Shaping a nanobody against a cupredoxin domain

The target is a cupredoxin domain-containing protein from Actinomycetes, and the sequence used may be just one domain of it. Its site consists mostly of loops, with some neighboring strand surface, and mixes hydrophobic and small polar side chains.

Target sequence: MTITVHVGAVVTWTNADQDSHTVTSVPPASQLQSPALNTSGVYRHTFTAAGTYAYLCTIHPFMTGTVVVTR

Starting nanobody: EVQLQASGGGFVQPGGSLRLSCAASGADFDRYILGWFRQAPGKEREFVSAIRSSRRTTHYYADSVKGRFTISRDNSKNTVYLQMNSLRAEDTATYYCAWWKILPDGPAEFYWGQGTQVTVSS

Co-folded model of the target and the binder:
């Protein structure tokens, strides 16, 4: 899933599933480093630089996403 | 110190096959997820495949490689393999092995090494 936001945006991930998930930058990037999020767990990150930020769930690494940050 | 060595890349025609290996030195392998990522020029690094072998072996694949790539692990060696069949031009990339473990109260611990180049071209 890809979302697009402007620089300075706060993005919130909420785990709506029964399974635990993480929001983790695809290495070598490291901007996103959530702990394991149980059901209803929340992770927030403020994006301060324009760019494309790929992430995945480290528990289910085929579950991936992207945040595109524009000025 | 954990060290990962990826090898087995090369030049191959479309429809061909290659087998990549990733040998790890160091610590306890049985609590880690071992996997492969790839990065084509001008693109973001993307997940390819992973294997978890704790109590029950679980194999993970990106949709773009399902049915074509097979990940495996040699239990007597600290080595993970990626068998790549039916290769296509879009599989051209530098392939990186990585291993990581899930920490219940913190971010995952990641390690990765040097990549190996795979080029699929006529």
């Amino acid at each position: 899933m890809t979302i697009t936001v402007h620089v300075g945006a706060v993005v919130t991930w909420t785990n709506a599933d029964q399974d635990s998930h993480t929001v983790t930058s695809v290495p070598p990037a490291s901007q996103l480093q959530s702990p394991a999020l149980n059901t209803s767990g929340v992770y927030r990150h403020t994006f301060t630089a324009a760019g494309t930020y790929a992430y995945l769930c480290t528990i289910h690494p085929f579950m991936t996403g992207t945040v595109v940050v524009t000025r | 110190e954990v060290q990962l060595q990826a090898s087995g890349g090369g030049f191959v025609q479309p429809g061909g096959s290659l087998r990549l290996s990733c040998a790890a030195s160091g610590a306890d392998f049985d609590r880690y997820i071992l996997g492969w990522f790839r990065q084509a020029p001008g693109k973001e690094r993307e997940f390819v495949s992973a294997i978890r072998s704790s109590r029950r072996t679980t194999h993970y694949y990106a949709d773009s490689v399902k049915g074509r790539f097979t990940i495996s692990r040699d239990n007597s060696k600290n080595t993970v393999y990626l068998q790549m069949n039916s290769l296509r031009a879009e599989d051209t990339a530098t392939y990186y092995c990585a291993w990581w473990k899930i920490l219940p109260d913190g971010p995952a611990e990641f390690y990765w090494g040097q990549g190996t180049q795979v080029t699929v071209s006529s």

Residues are numbered sequentially along each chain, without an antibody numbering scheme. All structures and effects on binding are computed, reflecting a model's assessment of the interface rather than measurement. Each design is made from and compared with the reference, the best design so far, initially the starting nanobody.

The first mutation is Trp100→Thr in the binder's CDR3. The tryptophan packs against target Thr58 and Pro61 and hydrogen-bonds to the Thr58 backbone. Predicted affinity decreases sharply. No reliable pose emerges, probably because threonine is too short to replace either the ring's packing or its hydrogen bond.

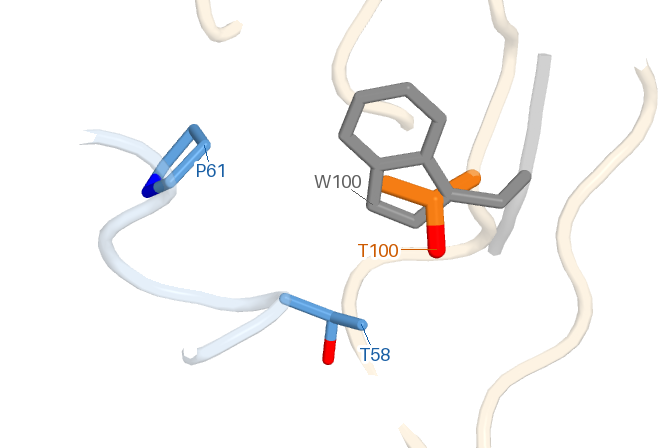
Trp100→Thr beside target Thr58 and Pro61, with the old side chain gray, the new one orange and target residues blue. In every panel, a dashed line is a polar contact in that particular model; the discussion ignores those that don't recur across predictions.

Ile102→Asp replaces a CDR3 side chain that rests on target Thr58 and Ile59. The mutation is predicted to be tolerated, without gain. Aspartate only grazes those residues, but binder Arg52 gains a hydrogen bond to the target's Ile59 backbone, which may offset the lost packing.

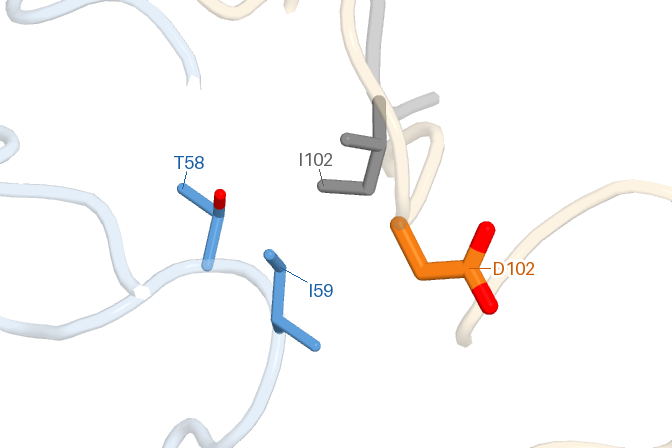
Ile102→Asp with target Thr58 and Ile59.

In CDR2, Ala50→Ser alters a residue in faint contact with target Pro61. Predicted affinity is essentially unchanged. Serine makes the same marginal contact, so its hydroxyl apparently fits but adds little. The reference stays.

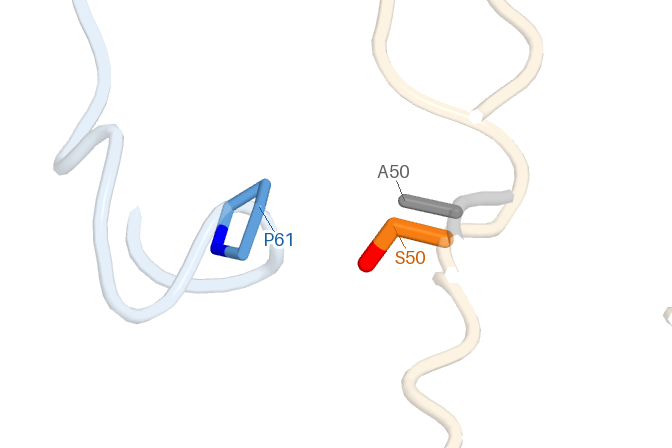
Ala50→Ser near target Pro61.

Gly106→Pro changes a CDR3 residue that brushes target Ser34 and Pro35. It is expected to enhance affinity, and this design becomes the reference. Proline packs on target Gln33 and Pro35, and the surrounding contacts shift. Binder Ile33 reaches target Pro61, Leu103 reaches target Ile59, and Ile102 trades packing on target Thr58 for a backbone hydrogen bond to it. Binder Arg45 and Ala108 lose their packing on target Val26 and Thr58, respectively. Proline likely helps both by adding surface and by restraining a flexible loop.

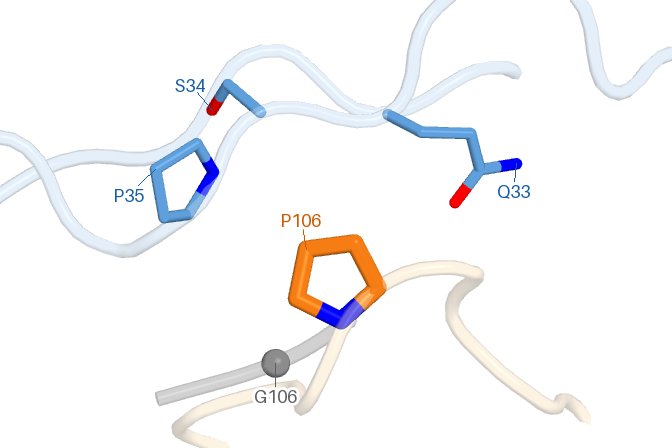
Gly106→Pro with target Gln33, Ser34 and Pro35, the old binder superimposed on the new pose.

Ile102→Val shortens the residue that now hydrogen-bonds to target Thr58 through its backbone and packs on Ile59. The effect on predicted binding is negligible, and isoleucine stays. Valine keeps both interactions, although binder Ile33 slips off target Pro61. A backbone bond needs no particular side chain, which may explain the tolerance.

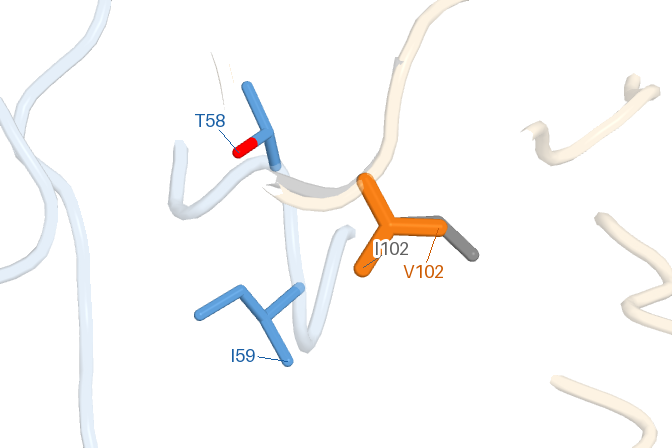
Ile102→Val with target Thr58 and Ile59.

Ala50→Tyr puts an aromatic ring where alanine lightly touches target Pro61. This is predicted to be severely damaging. The complex has no dependable pose. Since alanine and serine both fit, the space probably admits only a small residue.

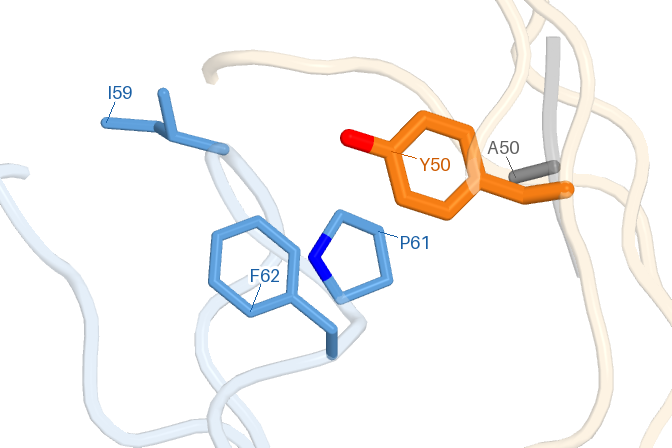
Ala50→Tyr near target Ile59, Pro61 and Phe62.

Pro104→Val replaces a CDR3 proline lying against target Thr22. The mutation is expected to reduce affinity. Valine finds no stable target contact, and binder Ile33 leaves target Pro61, although Phe110 gains packing on target Thr58. The proline may hold the loop in a shape that reaches Thr22.

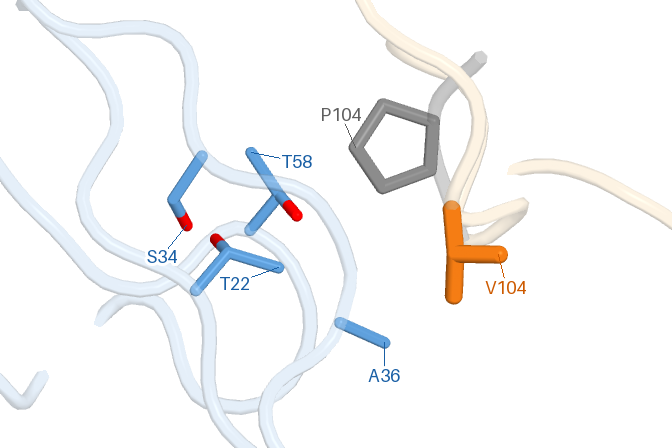
Pro104→Val with target Thr22, Ser34, Ala36 and Thr58.

Trp100→Tyr substitutes another aromatic for the tryptophan that bonds to target Thr58 and packs on it and Pro61. It is predicted to impair binding greatly. No convincing pose is found. Tyrosine has a ring and a hydrogen-bond donor, but presumably cannot place them as the larger indole does.

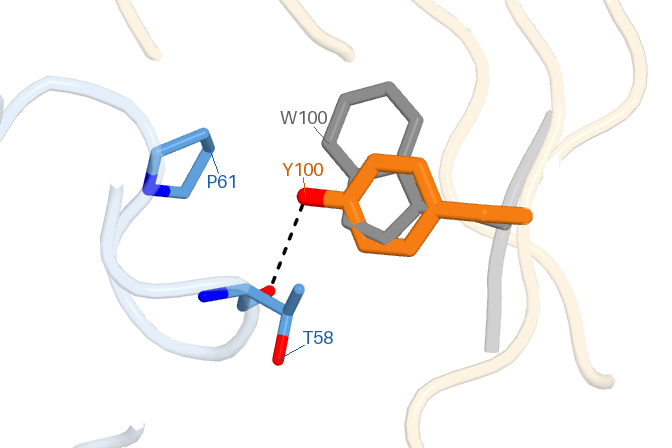
Trp100→Tyr with target Thr58 and Pro61.

Ala108→Gly removes a methyl group from a CDR3 residue whose backbone, in this reference, hydrogen-bonds to target Gln33. Predicted affinity falls steeply. The bond disappears, glycine merely skims target Thr24, and binder Pro106 loses its hold on target Gln33 and Pro35, while Phe110 picks up target Thr58. Glycine could form the same bond, so added loop flexibility is the likely cause.

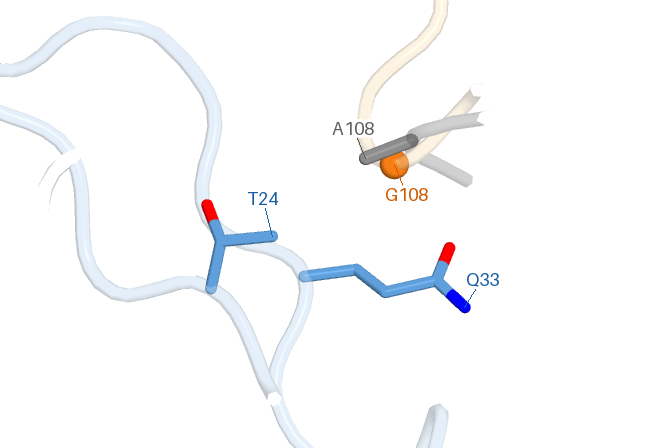
Ala108→Gly with target Thr24 and Gln33.

Trp100→Leu places an aliphatic side chain at the contact with target Thr58 and Pro61. A large reduction in affinity is expected. Again the model yields no trustworthy pose. Together, threonine, tyrosine and leucine suggest that this position needs tryptophan's combination of a broad face and a well-placed donor.

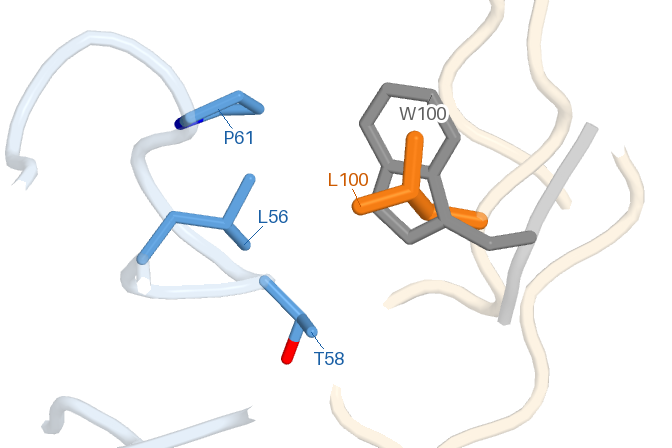
Trp100→Leu with target Leu56, Thr58 and Pro61.

Phe110→Tyr adds a hydroxyl to a CDR3 ring that packs on target Thr24 and Pro27. The mutation is predicted to be highly damaging. Without a reliable pose the contacts offer no explanation, though burying a hydroxyl that lacks a partner would be costly.

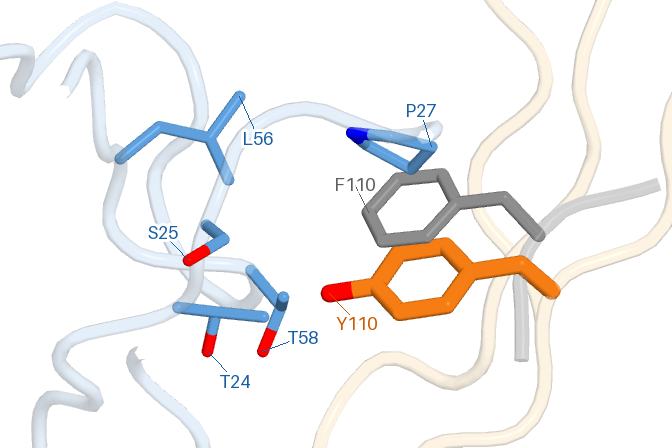
Phe110→Tyr with target Thr24, Ser25, Pro27, Leu56 and Thr58.

Phe110→Trp enlarges that same ring beside target Thr24 and Pro27. Predicted affinity increases, and the mutation joins Pro106 in the reference. Tryptophan keeps target Pro27 and exchanges Thr24 for Leu56, while binder Arg45 regains target Val26. The indole probably covers this hydrophobic patch better, which suggests that tyrosine's difficulty is its hydroxyl rather than its bulk.

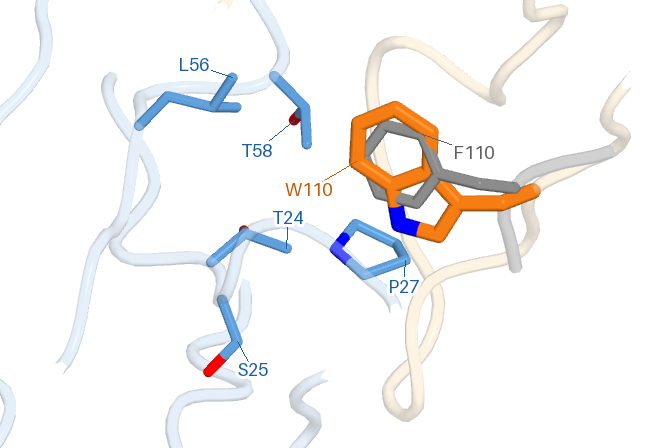
Phe110→Trp with target Thr24, Ser25, Pro27, Leu56 and Thr58.

Pro107→His alters a CDR3 residue that now scarcely touches target Gln33. It is predicted to impair binding. Histidine makes no closer contact, and binder Pro106 loses its packing on Gln33, although framework Glu44 gains contact with target Thr52. Pro107 may serve mainly to position its neighbor.

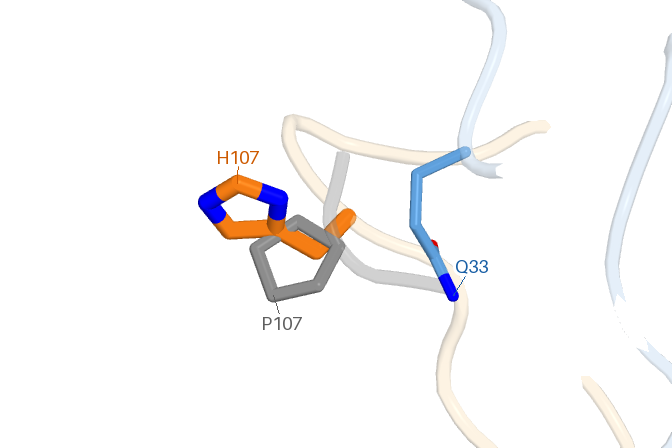
Pro107→His near target Gln33.

Ala108→Gly is now made with Trp110 present, where the alanine backbone still bonds to target Gln33. Once more, affinity is expected to drop sharply. Glycine keeps only a glancing contact with Gln33, and binder Pro106 again lets go of target Gln33 and Pro35. The larger ring nearby apparently cannot compensate for a looser loop.

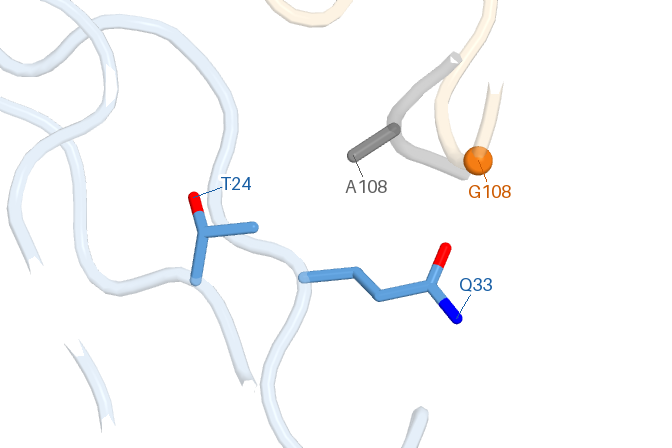
Ala108→Gly in the Trp110 background, with target Thr24 and Gln33.

In the binder's CDR1, Ile33→Tyr replaces a side chain that packs on target Pro61. The mutation is predicted to be advantageous and is carried into the reference. Tyrosine packs on target Ile59 instead and hydrogen-bonds to its backbone, while binder Arg45 loses target Val26. Its reach and hydroxyl likely let it satisfy a backbone group that isoleucine cannot.

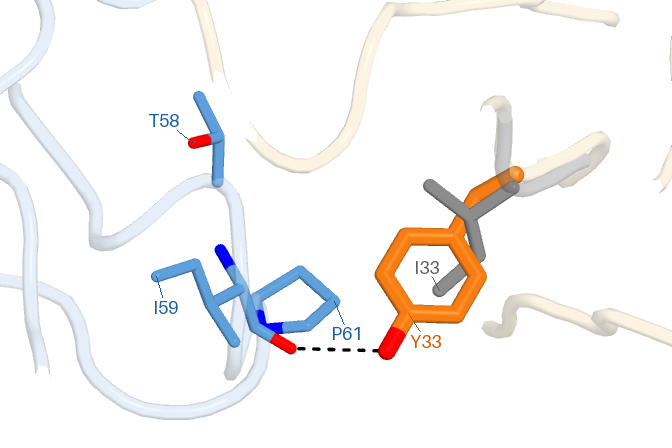
Binder Ile33→Tyr with target Thr58, Ile59 and Pro61.

Tyr33→Pro exchanges the binder ring that packs on and bonds to target Ile59 for a compact, cyclic residue. Predicted affinity decreases greatly. No credible pose remains. Proline cannot supply the hydrogen bond and may also distort the CDR1 backbone.

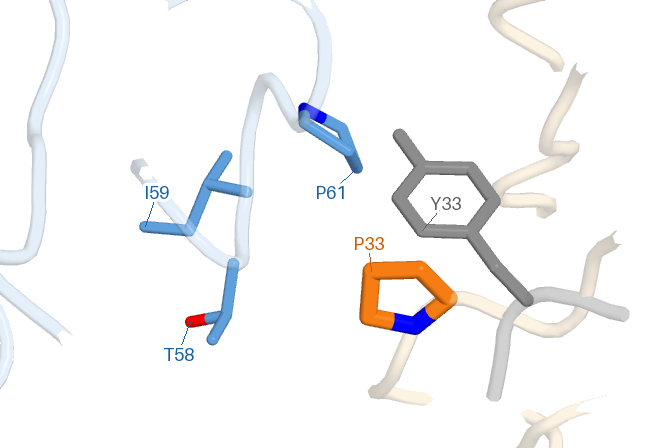
Binder Tyr33→Pro with target Thr58, Ile59 and Pro61.

Tyr33→Val puts a short, branched side chain at the same contact with target Ile59. This is expected to reduce affinity, though less drastically than proline. Valine only grazes target Thr58, and both interactions with Ile59 vanish, consistent with a need for length and a polar tip.

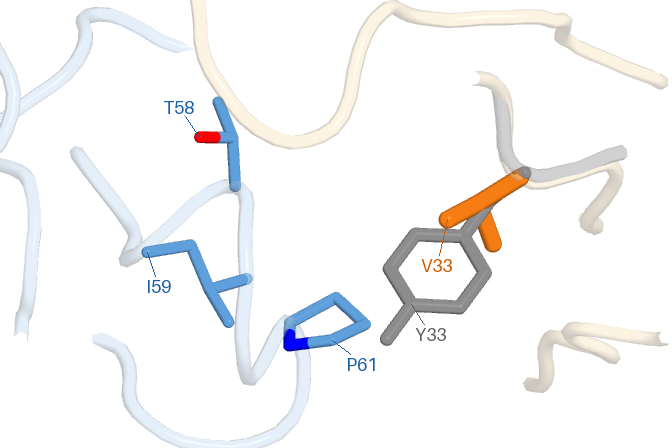
Binder Tyr33→Val with target Thr58, Ile59 and Pro61.

The best design overall carries Gly106→Pro, Phe110→Trp and Ile33→Tyr. It is predicted to bind far better than the starting nanobody, with moderate confidence in the modelled interface.

Final nanobody: EVQLQASGGGFVQPGGSLRLSCAASGADFDRYYLGWFRQAPGKEREFVSAIRSSRRTTHYYADSVKGRFTISRDNSKNTVYLQMNSLRAEDTATYYCAWWKILPDPPAEWYWGQGTQVTVSS

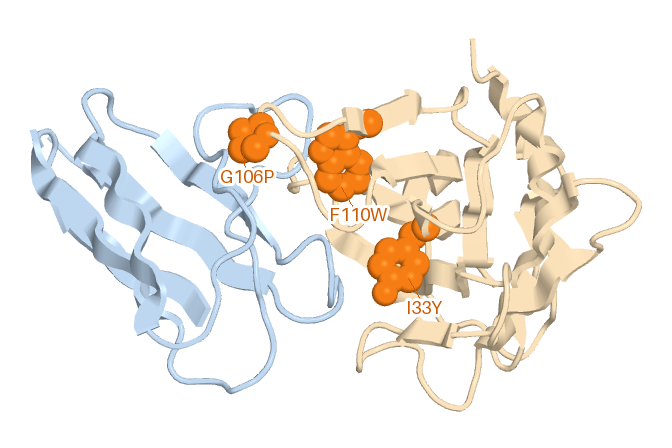
The final complex, with the target pale blue, the binder pale orange and side chains that differ from the start shown as orange spheres.

For this target, the predictions favor large rings that combine packing with hydrogen bonds to the target's backbone: tryptophan at binder position 100 for Thr58 and Pro61, and tyrosine at 33 for Ile59. Tryptophan at 110 suits target Pro27 and Leu56. Framework aromatics, never varied here, complete the modelled surface, with Phe37 on target Val26 and Leu56, Phe47 and Tyr60 on target Pro61 and Phe62, and Trp112 on target Pro27.

The predictions also favor a restrained CDR3, with prolines at 104, 106 and 107 and alanine at 108, facing target Thr22, Gln33 and Pro35. Binder position 102 is more forgiving, and position 50 accepts alanine or serine. They argue against replacing Trp100 or the prolines at 104 and 107, and against bulk at 50, glycine at 108, tyrosine at 110, and proline or valine at binder position 33.